# Reading a minibinder interface, mutation by mutation

The target is an HTH domain-containing protein from Clostridium chauvoei, possibly a single domain of it: MTGRVLIILRILSDKKIHTLEELSYKSEIPSSTIRRYINSFKDFGVEIESTRGPYGGYILKKFYYM

The starting design is a 79-residue minibinder: QSERRRRLLAELEAVWRQGLDEDELARRIAEVLERDSESLAAFRRRFALPPGADLIESVRDYVEVMRNLVENGQLVRVQ

Predicted complex (target, then binder):
């Protein structure tokens, strides 16, 4: 059994844009929970970019450490 | 406290640089985390590990994420 945050990070680590619905479907985590995780990522040095529109979603840009 | 944390991070970086396969790397990182209860607790909180989650399995997932980020040029060290 693995952490739910790690599941989301693994999906996002492919350098592609993922919609909230896609993240929820692939992870089996509710969308509201995923939105909360993504909002917290900036506190941990995980830079996520969000875009609107029919082709929008979330894309991991950089992961800062140290 | 910050000296202890800095030594732990250096040990983790040294383990990472050894070029081990993913299973061995995960085991080694888990061993380092288990020696420091504060670091282990922080890891569990940061990645929202459920109660009873297997540590080695969780660290293996973390290693996979980190290797993907390195391969993609997305991992940045802050000085």
């Amino acid at each position: 059994m693995t952490g739910r945050v790690l599941i989301i990070l693994r999906i996002l680590s492919d350098k592609k844009i993922h919609t909230l619905e896609e993240l929820s479907y692939k992870s089996e985590i509710p969308s509201s929970t995923i939105r909360r995780y993504i909002n917290s990522f900036k506190d941990f040095g995980v830079e996520i970019e969000s875009t609107r529109g029919p082709y929008g979603g979330y894309i991991l840009k950089k992961f800062y450490y140290m | 406290q910050s000296e202890r944390r800095r030594r732990l991070l250096a040990e983790l970086e040294a383990v990472w640089r050894q070029g081990l396969d993913e299973d061995e790397l995960a085991r080694r990182i888990a061993e380092v985390l288990e020696r420091d209860s504060e670091s282990l607790a922080a890891f569990r909180r940061r990645f929202a590990l459920p109660p009873g989650a297997d540590l080695i399995e969780s660290v293996r997932d973390y290693v996979e994420v980190m290797r993907n980020l390195v391969e993609n040029g997305q991992l940045v060290r802050v000085q």

The site spans the target's N-terminus and first helix (M1 to K15), nearby F44, and the strand from L60 to Y65. The binder's third and fourth helices face the helical part, while its C-terminal strand pairs with the target's strand.

No affinity measurements support what follows; structures and outcomes alike are predictions. Each variant is built on, and compared with, the best design so far, called the working design.

## 1. R77→K

Is R77→K, in the binder's strand, a neutral change for binding? Yes, it is predicted to be about neutral. Lysine lies against target Y65 as arginine does, and both offer a long chain with a positive tip. The working design keeps R77.

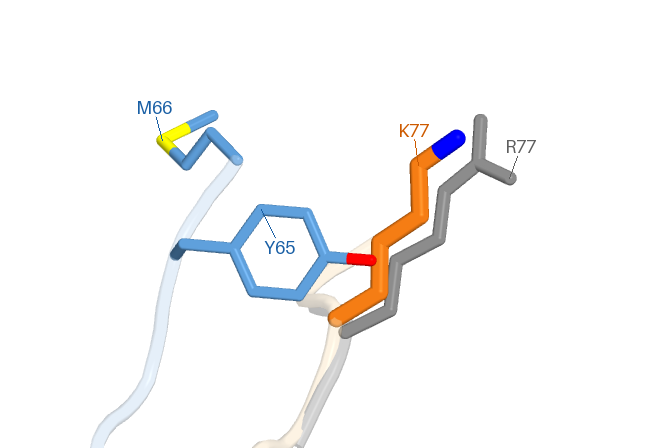
R77→K beside target Y65 and M66, with the old side chain gray, the new one orange and target residues blue. Each close-up shows one of several predicted models, with close polar atoms joined by dashes; only those that persist from model to model count as bonds in the text.

## 2. S58→N

What does S58→N, in the fourth helix, do to the strength of the complex? It strengthens it greatly in the prediction. Serine only grazes target M1, T2 and L6. Asparagine hydrogen-bonds to the backbone of M1 and G3 and rests against T2 and L6. Binder F47 and A48 also gain backbone bonds to target V5 and R4. The longer amide probably anchors the target's N-terminus. N58 joins the working design.

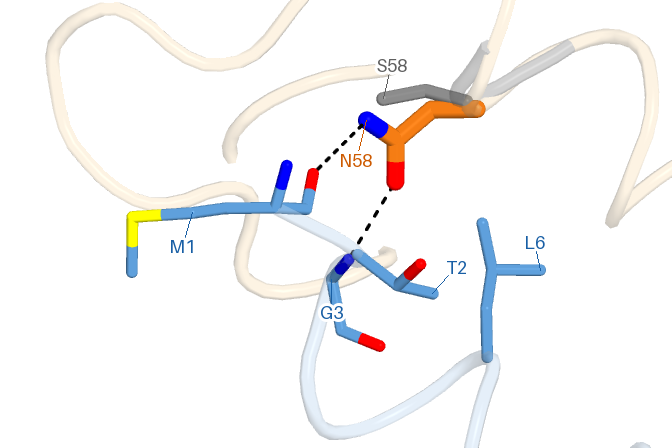
S58→N with target M1, T2, G3 and L6.

## 3. L69→Q

Does L69→Q, in the same helix, compromise binding? Yes, predicted binding suffers severely. Leucine nestles against target S13, L60 and F63, whereas the glutamine variant cannot be placed reliably on the target. A polar amide presumably suits this largely hydrophobic patch poorly. L69 stays.

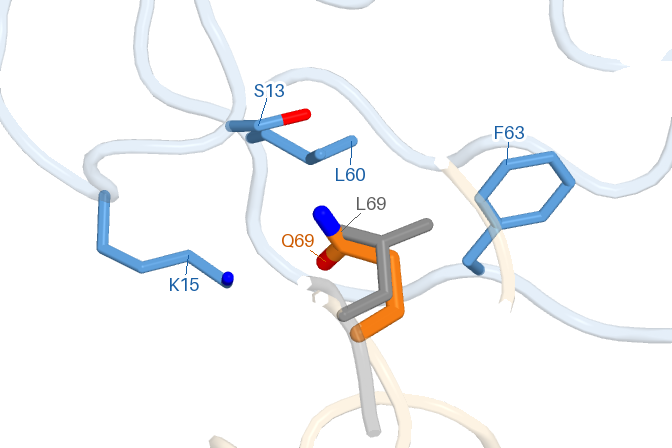
L69→Q with target S13, K15, L60 and F63.

## 4. R46→V, E64→D and R77→V

Would R46→V in the third helix, E64→D in the fourth and R77→V in the strand tighten the binder's grip? No, the modelled grip is much weaker. V46 still meets target F44, and D64 retains the salt bridge to target R10. V77, however, only brushes target Y64 and Y65, where arginine engaged Y65 and M66. Binder G73 and Q74 lose backbone bonds too. The strand region may be loosening, but no single mutation can be blamed, and none is kept.

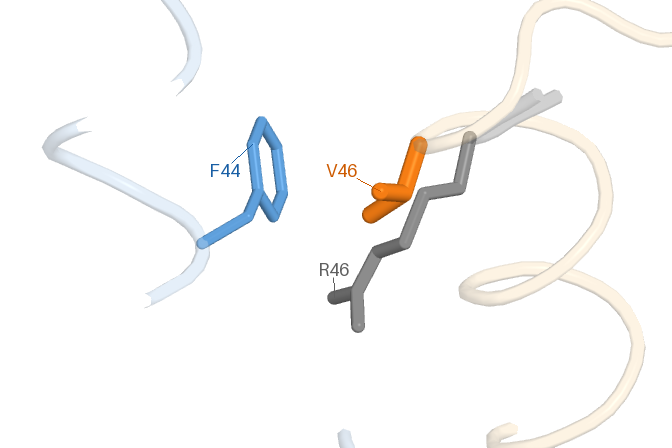
R46→V with target F44.

## 5. D61→E, G73→A and L75→F

What happens to binding with D61→E in the fourth helix, G73→A in the following loop and L75→F in the strand? It is predicted to get far weaker. E61 preserves the salt bridge to target R10 but drops the hydrogen bond to T2. A73 loses glycine's backbone bond to target K62, and F75 loses leucine's hold on target F63 and Y65. Perhaps the turn needs glycine's flexibility, or phenylalanine is too bulky. All three are discarded.

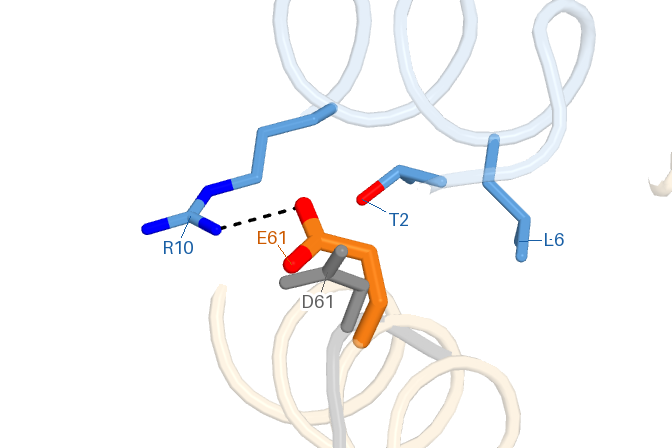
D61→E with target T2, L6 and R10.

## 6. N58→I

Is N58→I neutral as far as binding goes? No, it is computed to be highly detrimental. Isoleucine touches target T2, but its side chain cannot reproduce asparagine's hydrogen bonds to M1 and G3. The backbone bonds from binder F47 and A48 disappear as well. Together with the serine result, this suggests that the position needs both polarity and reach. N58 remains.

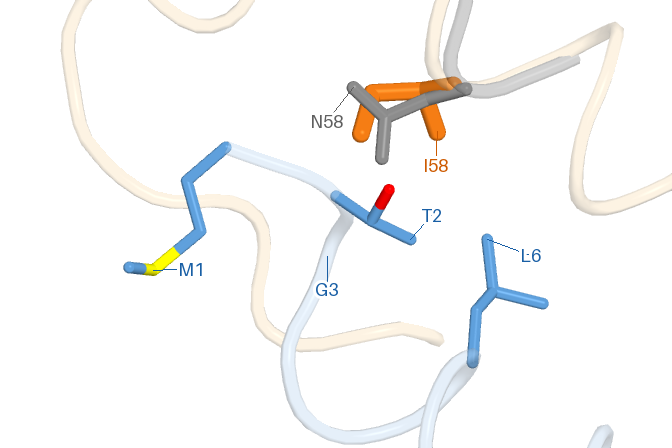
N58→I with target M1, T2, G3 and L6.

## 7. A48→R, D61→L and M66→R

What do A48→R, in the loop after the third helix, and D61→L and M66→R, in the fourth helix, do to the complex? They are predicted to strengthen it. R48 stays against target V5 and Y37, though without alanine's backbone bond to R4. L61 trades polar bonds to target T2 and R10 for contact with L6 and R10. Binder R66 meets target Y65, where methionine met F63.

Leucine may cover the target helix well enough to repay the lost salt bridge, but the credit belongs to the set. All three enter the working design.

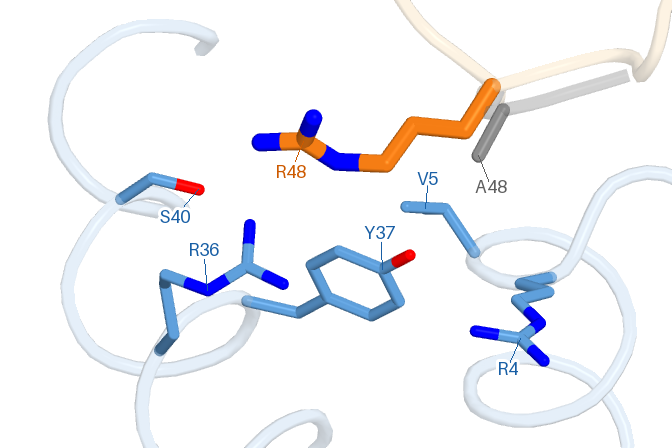
A48→R with target R4, V5, R36, Y37 and S40.

## 8. P51→D

Does P51→D, further along that loop, compromise binding? No, modelled binding is about the same. Proline has no consistent target contact, and aspartate only skims target M1. Binder F47 loses its backbone bond to target V5, apparently at little cost. P51 is retained.

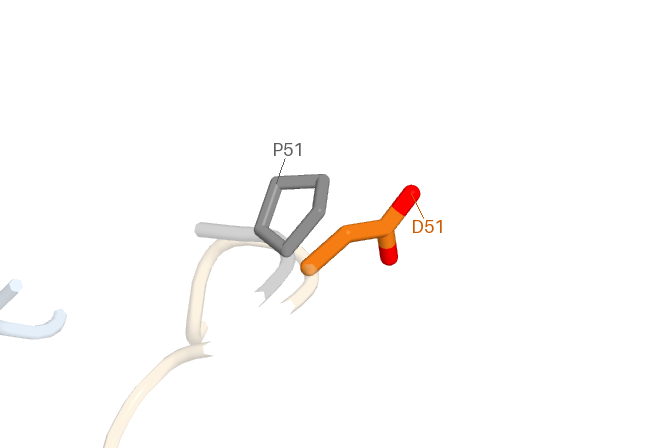
P51→D, with no target residue close enough to be drawn.

## 9. L61→Q, L69→F and V76→A

Would L61→Q and L69→F in the fourth helix, with V76→A in the strand, strengthen the grip? No, the predicted grip weakens. Q61 hydrogen-bonds to target R10 but leaves L6. F69 spreads across target K15 and L60 through F63. A76 loses valine's contacts with target K62 and Y64, along with its backbone pairing to F63 and Y65. The binder shifts position, and the broader contact at 69 seemingly cannot offset the losses. The working design is unchanged.

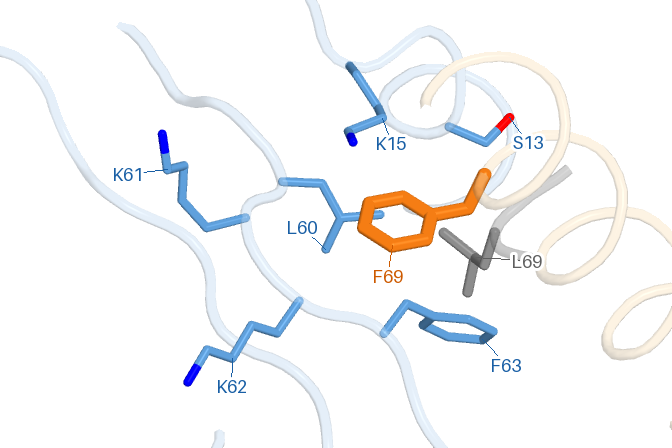
L69→F with target S13, K15, L60, K61, K62 and F63.

## 10. R77→M

What happens to binding if we go with R77→M in the strand? It drops sharply in the prediction. Methionine lies against target Y65 just as arginine does, so the contacts do not explain the drop. Since lysine was tolerated and valine belonged to a much weaker variant, positive charge may matter here. R77 stays.

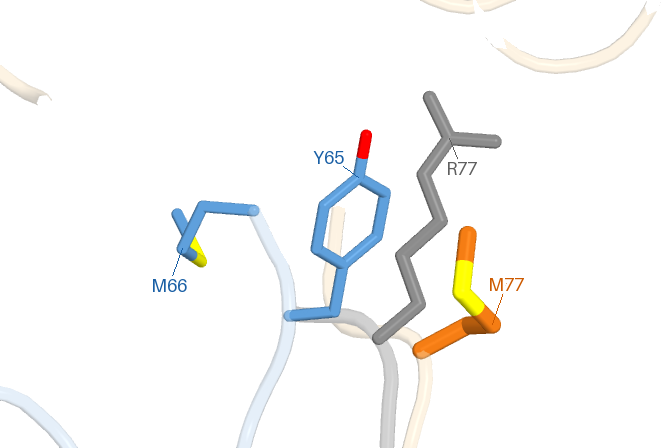
R77→M with target Y65 and M66.

## 11. L75→M

Is L75→M, also in the strand, a neutral change? Yes, computed binding hardly moves. Methionine covers target F63 and Y65 as leucine does. A flexible hydrophobic chain of similar size seems to fit these rings, where phenylalanine earlier failed to settle. The working design keeps L75.

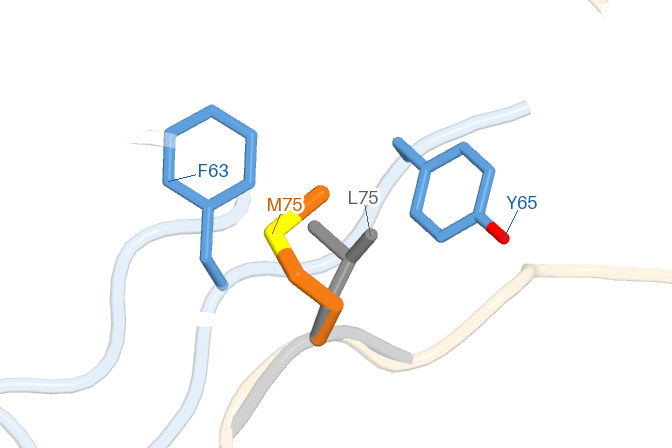
L75→M with target F63 and Y65.

## 12. E34→R

What does E34→R, in the second helix, do to the strength of the complex? Nothing notable is predicted. Neither side chain makes lasting contact with the target, which is probably why reversing the charge matters so little. E34 remains.

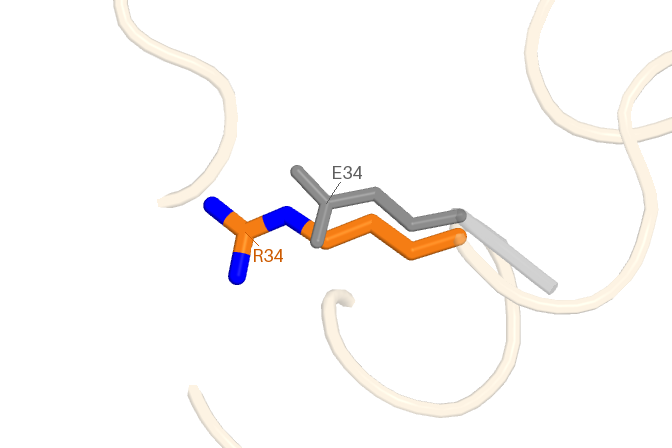
E34→R, with no target residue near enough to show.

## 13. V65→S

Does V65→S, in the fourth helix, compromise binding? Yes, modelled binding is badly compromised. Valine sits against target L9 and R10, while serine reaches only L9. Binder F47 also loses touch with target L9, and binder E64 no longer leans on R10. A small polar residue likely leaves this hydrophobic cluster underfilled. V65 stays.

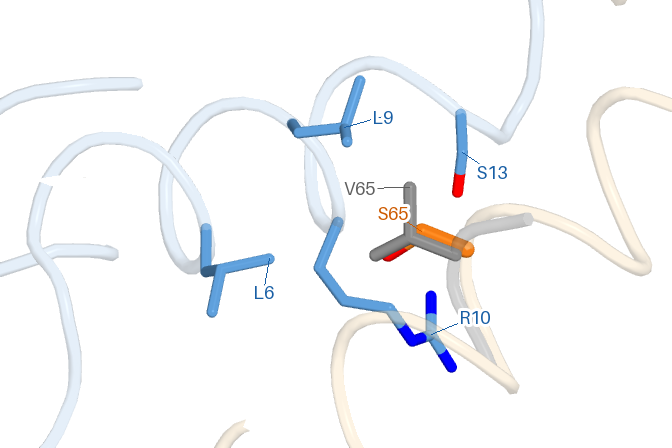
V65→S with target L6, L9, R10 and S13.

## 14. L49→F

Would L49→F, in the loop after the third helix, strengthen the grip? No, it is predicted to weaken it. Phenylalanine keeps leucine's contact with target G3 and adds L6, and binder F47 and R48 gain backbone bonds to target R4. Yet binder N58 loses contact with L6, so the ring may be crowding a useful neighbor. L49 is retained.

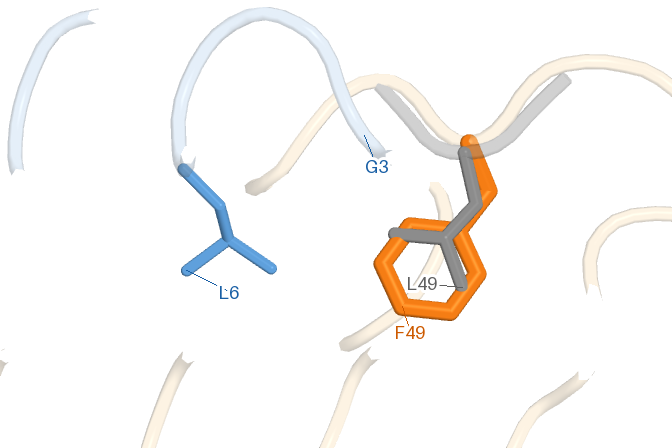
L49→F with target G3 and L6.

## 15. R48→K

What happens to binding with R48→K in the same loop? The prediction is roughly unchanged. Lysine rests on target V5 and Y37 as arginine does, and adds a backbone bond to R4. Either long, basic side chain appears to serve. The working design keeps R48.

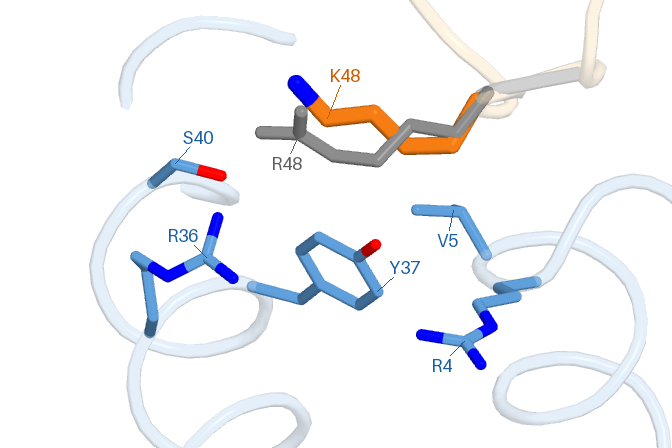
R48→K with target R4, V5, R36, Y37 and S40.

## 16. N58→S, L61→E and Y62→F

Are N58→S, L61→E and Y62→F, all in the fourth helix, neutral together? No, they are predicted to be very detrimental. S58 hydrogen-bonds to target T2 but lacks asparagine's bonds to M1 and G3. E61 forms a salt bridge with target R10, and F62 adds target F63 to tyrosine's contact with L6. Losing asparagine is a plausible cause, given the earlier single mutations at 58, though the others may contribute. None is carried forward.

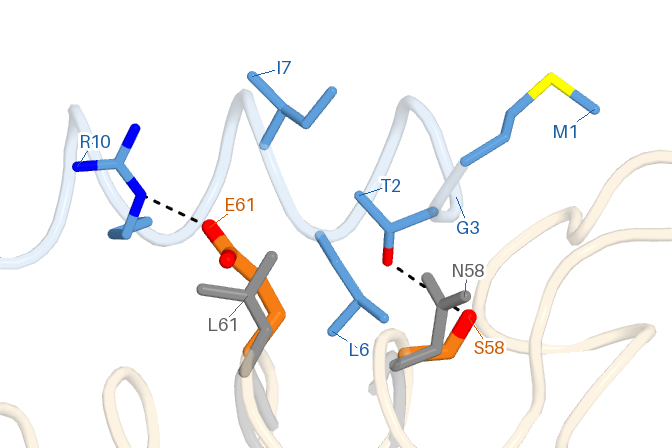
N58→S and L61→E with target M1, T2, G3, L6, I7 and R10.

## 17. Q74→N

What does Q74→N, in the loop leading into the strand, do to the complex? It weakens it greatly in the model. Asparagine retains bonds to the backbone of target K61 and F63 but loses the one to L60. Binder G73 also loses its bond to target K62. The shorter side chain probably cannot span the same backbone groups without disturbing the turn. Q74 stays.

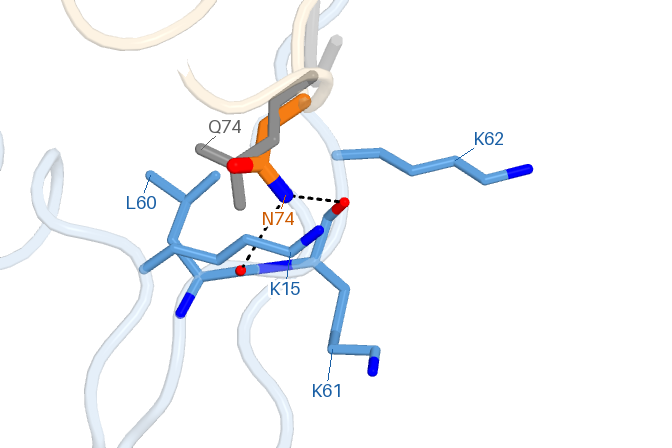
Q74→N with target K15, L60, K61 and K62.

## 18. N58→G, R66→P and L69→K

Do N58→G, R66→P and L69→K, along the fourth helix, compromise binding? Yes, predicted binding is far poorer, and no dependable bound arrangement emerges. Glycine removes the amide that held target M1 and G3. Proline, a helix breaker, replaces the arginine touching target Y65, and lysine puts a charge where leucine met target L60 and F63. Any of these could be responsible, and all are dropped.

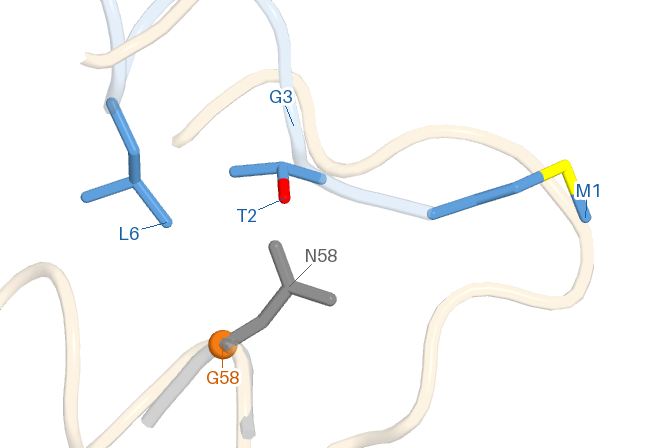
N58→G, laid onto the earlier design's pose, with target M1, T2, G3 and L6.

## 19. R46→H

Would R46→H, in the third helix, strengthen the grip? Yes, it is predicted to do so. Histidine stays against target F44 but gives up arginine's contact with F63 and its hydrogen bonds to the backbone of F44 and Y64. Binder F47 now touches F44 too, and both F47 and R48 gain backbone bonds to target R4. The compact ring may let this segment settle closer, although the same R4 bonds did not rescue L49→F. H46 joins the working design.

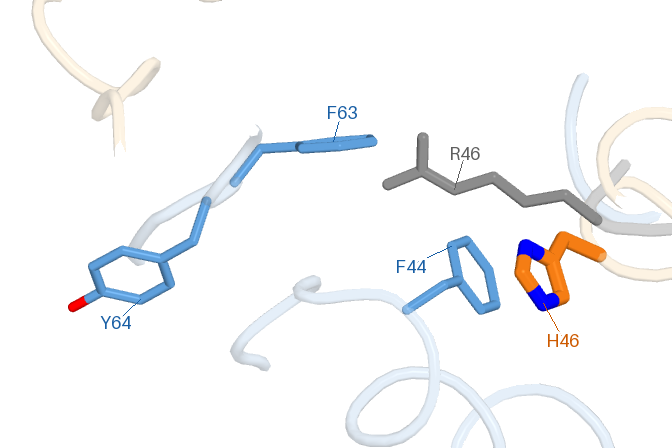
R46→H with target F44, F63 and Y64.

## The resulting design

The best design overall carries R46→H, A48→R, S58→N, D61→L and M66→R. It is predicted to bind far better than the start, through a confidently modelled interface.

Its sequence is: QSERRRRLLAELEAVWRQGLDEDELARRIAEVLERDSESLAAFRRHFRLPPGADLIENVRLYVEVRRNLVENGQLVRVQ

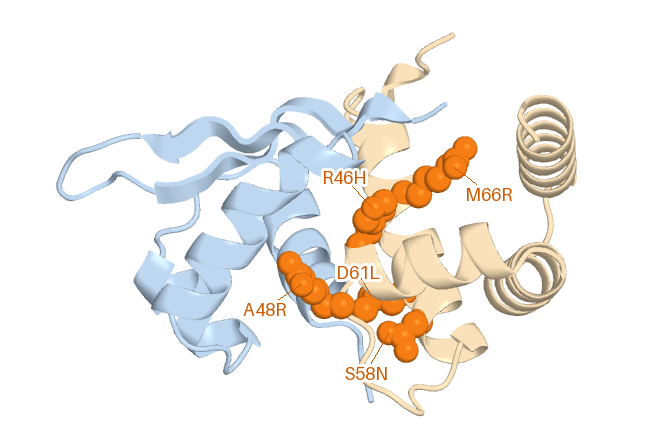
The final complex, with the target pale blue, the binder pale orange and side chains that differ from the start as orange spheres.

## What this target wants

At the target's N-terminus, the predictions favor asparagine at binder position 58, whose amide reaches the backbone of M1 and G3. Nearby, they favor histidine at 46 against target F44, and leucine over phenylalanine at 49. Arginine or lysine serves at 48.

Along the target's first helix and adjoining strand, they favor hydrophobic cover from binder V65 and L69, alongside F47 and Y62. L61 fits this picture, though it was adopted only together with R48 and R66.

At the target's strand, they favor full-length glutamine at binder 74, leucine or methionine at 75, and arginine or lysine at 77. G73 and V76 also look worth preserving, on the weaker evidence of combined mutations. Binder positions 34 and 51 appear tolerant.

The predictions argue against polar residues at 65 or 69, a shorter amide at 74, an uncharged side chain at 77 and any of the tested replacements for asparagine at 58.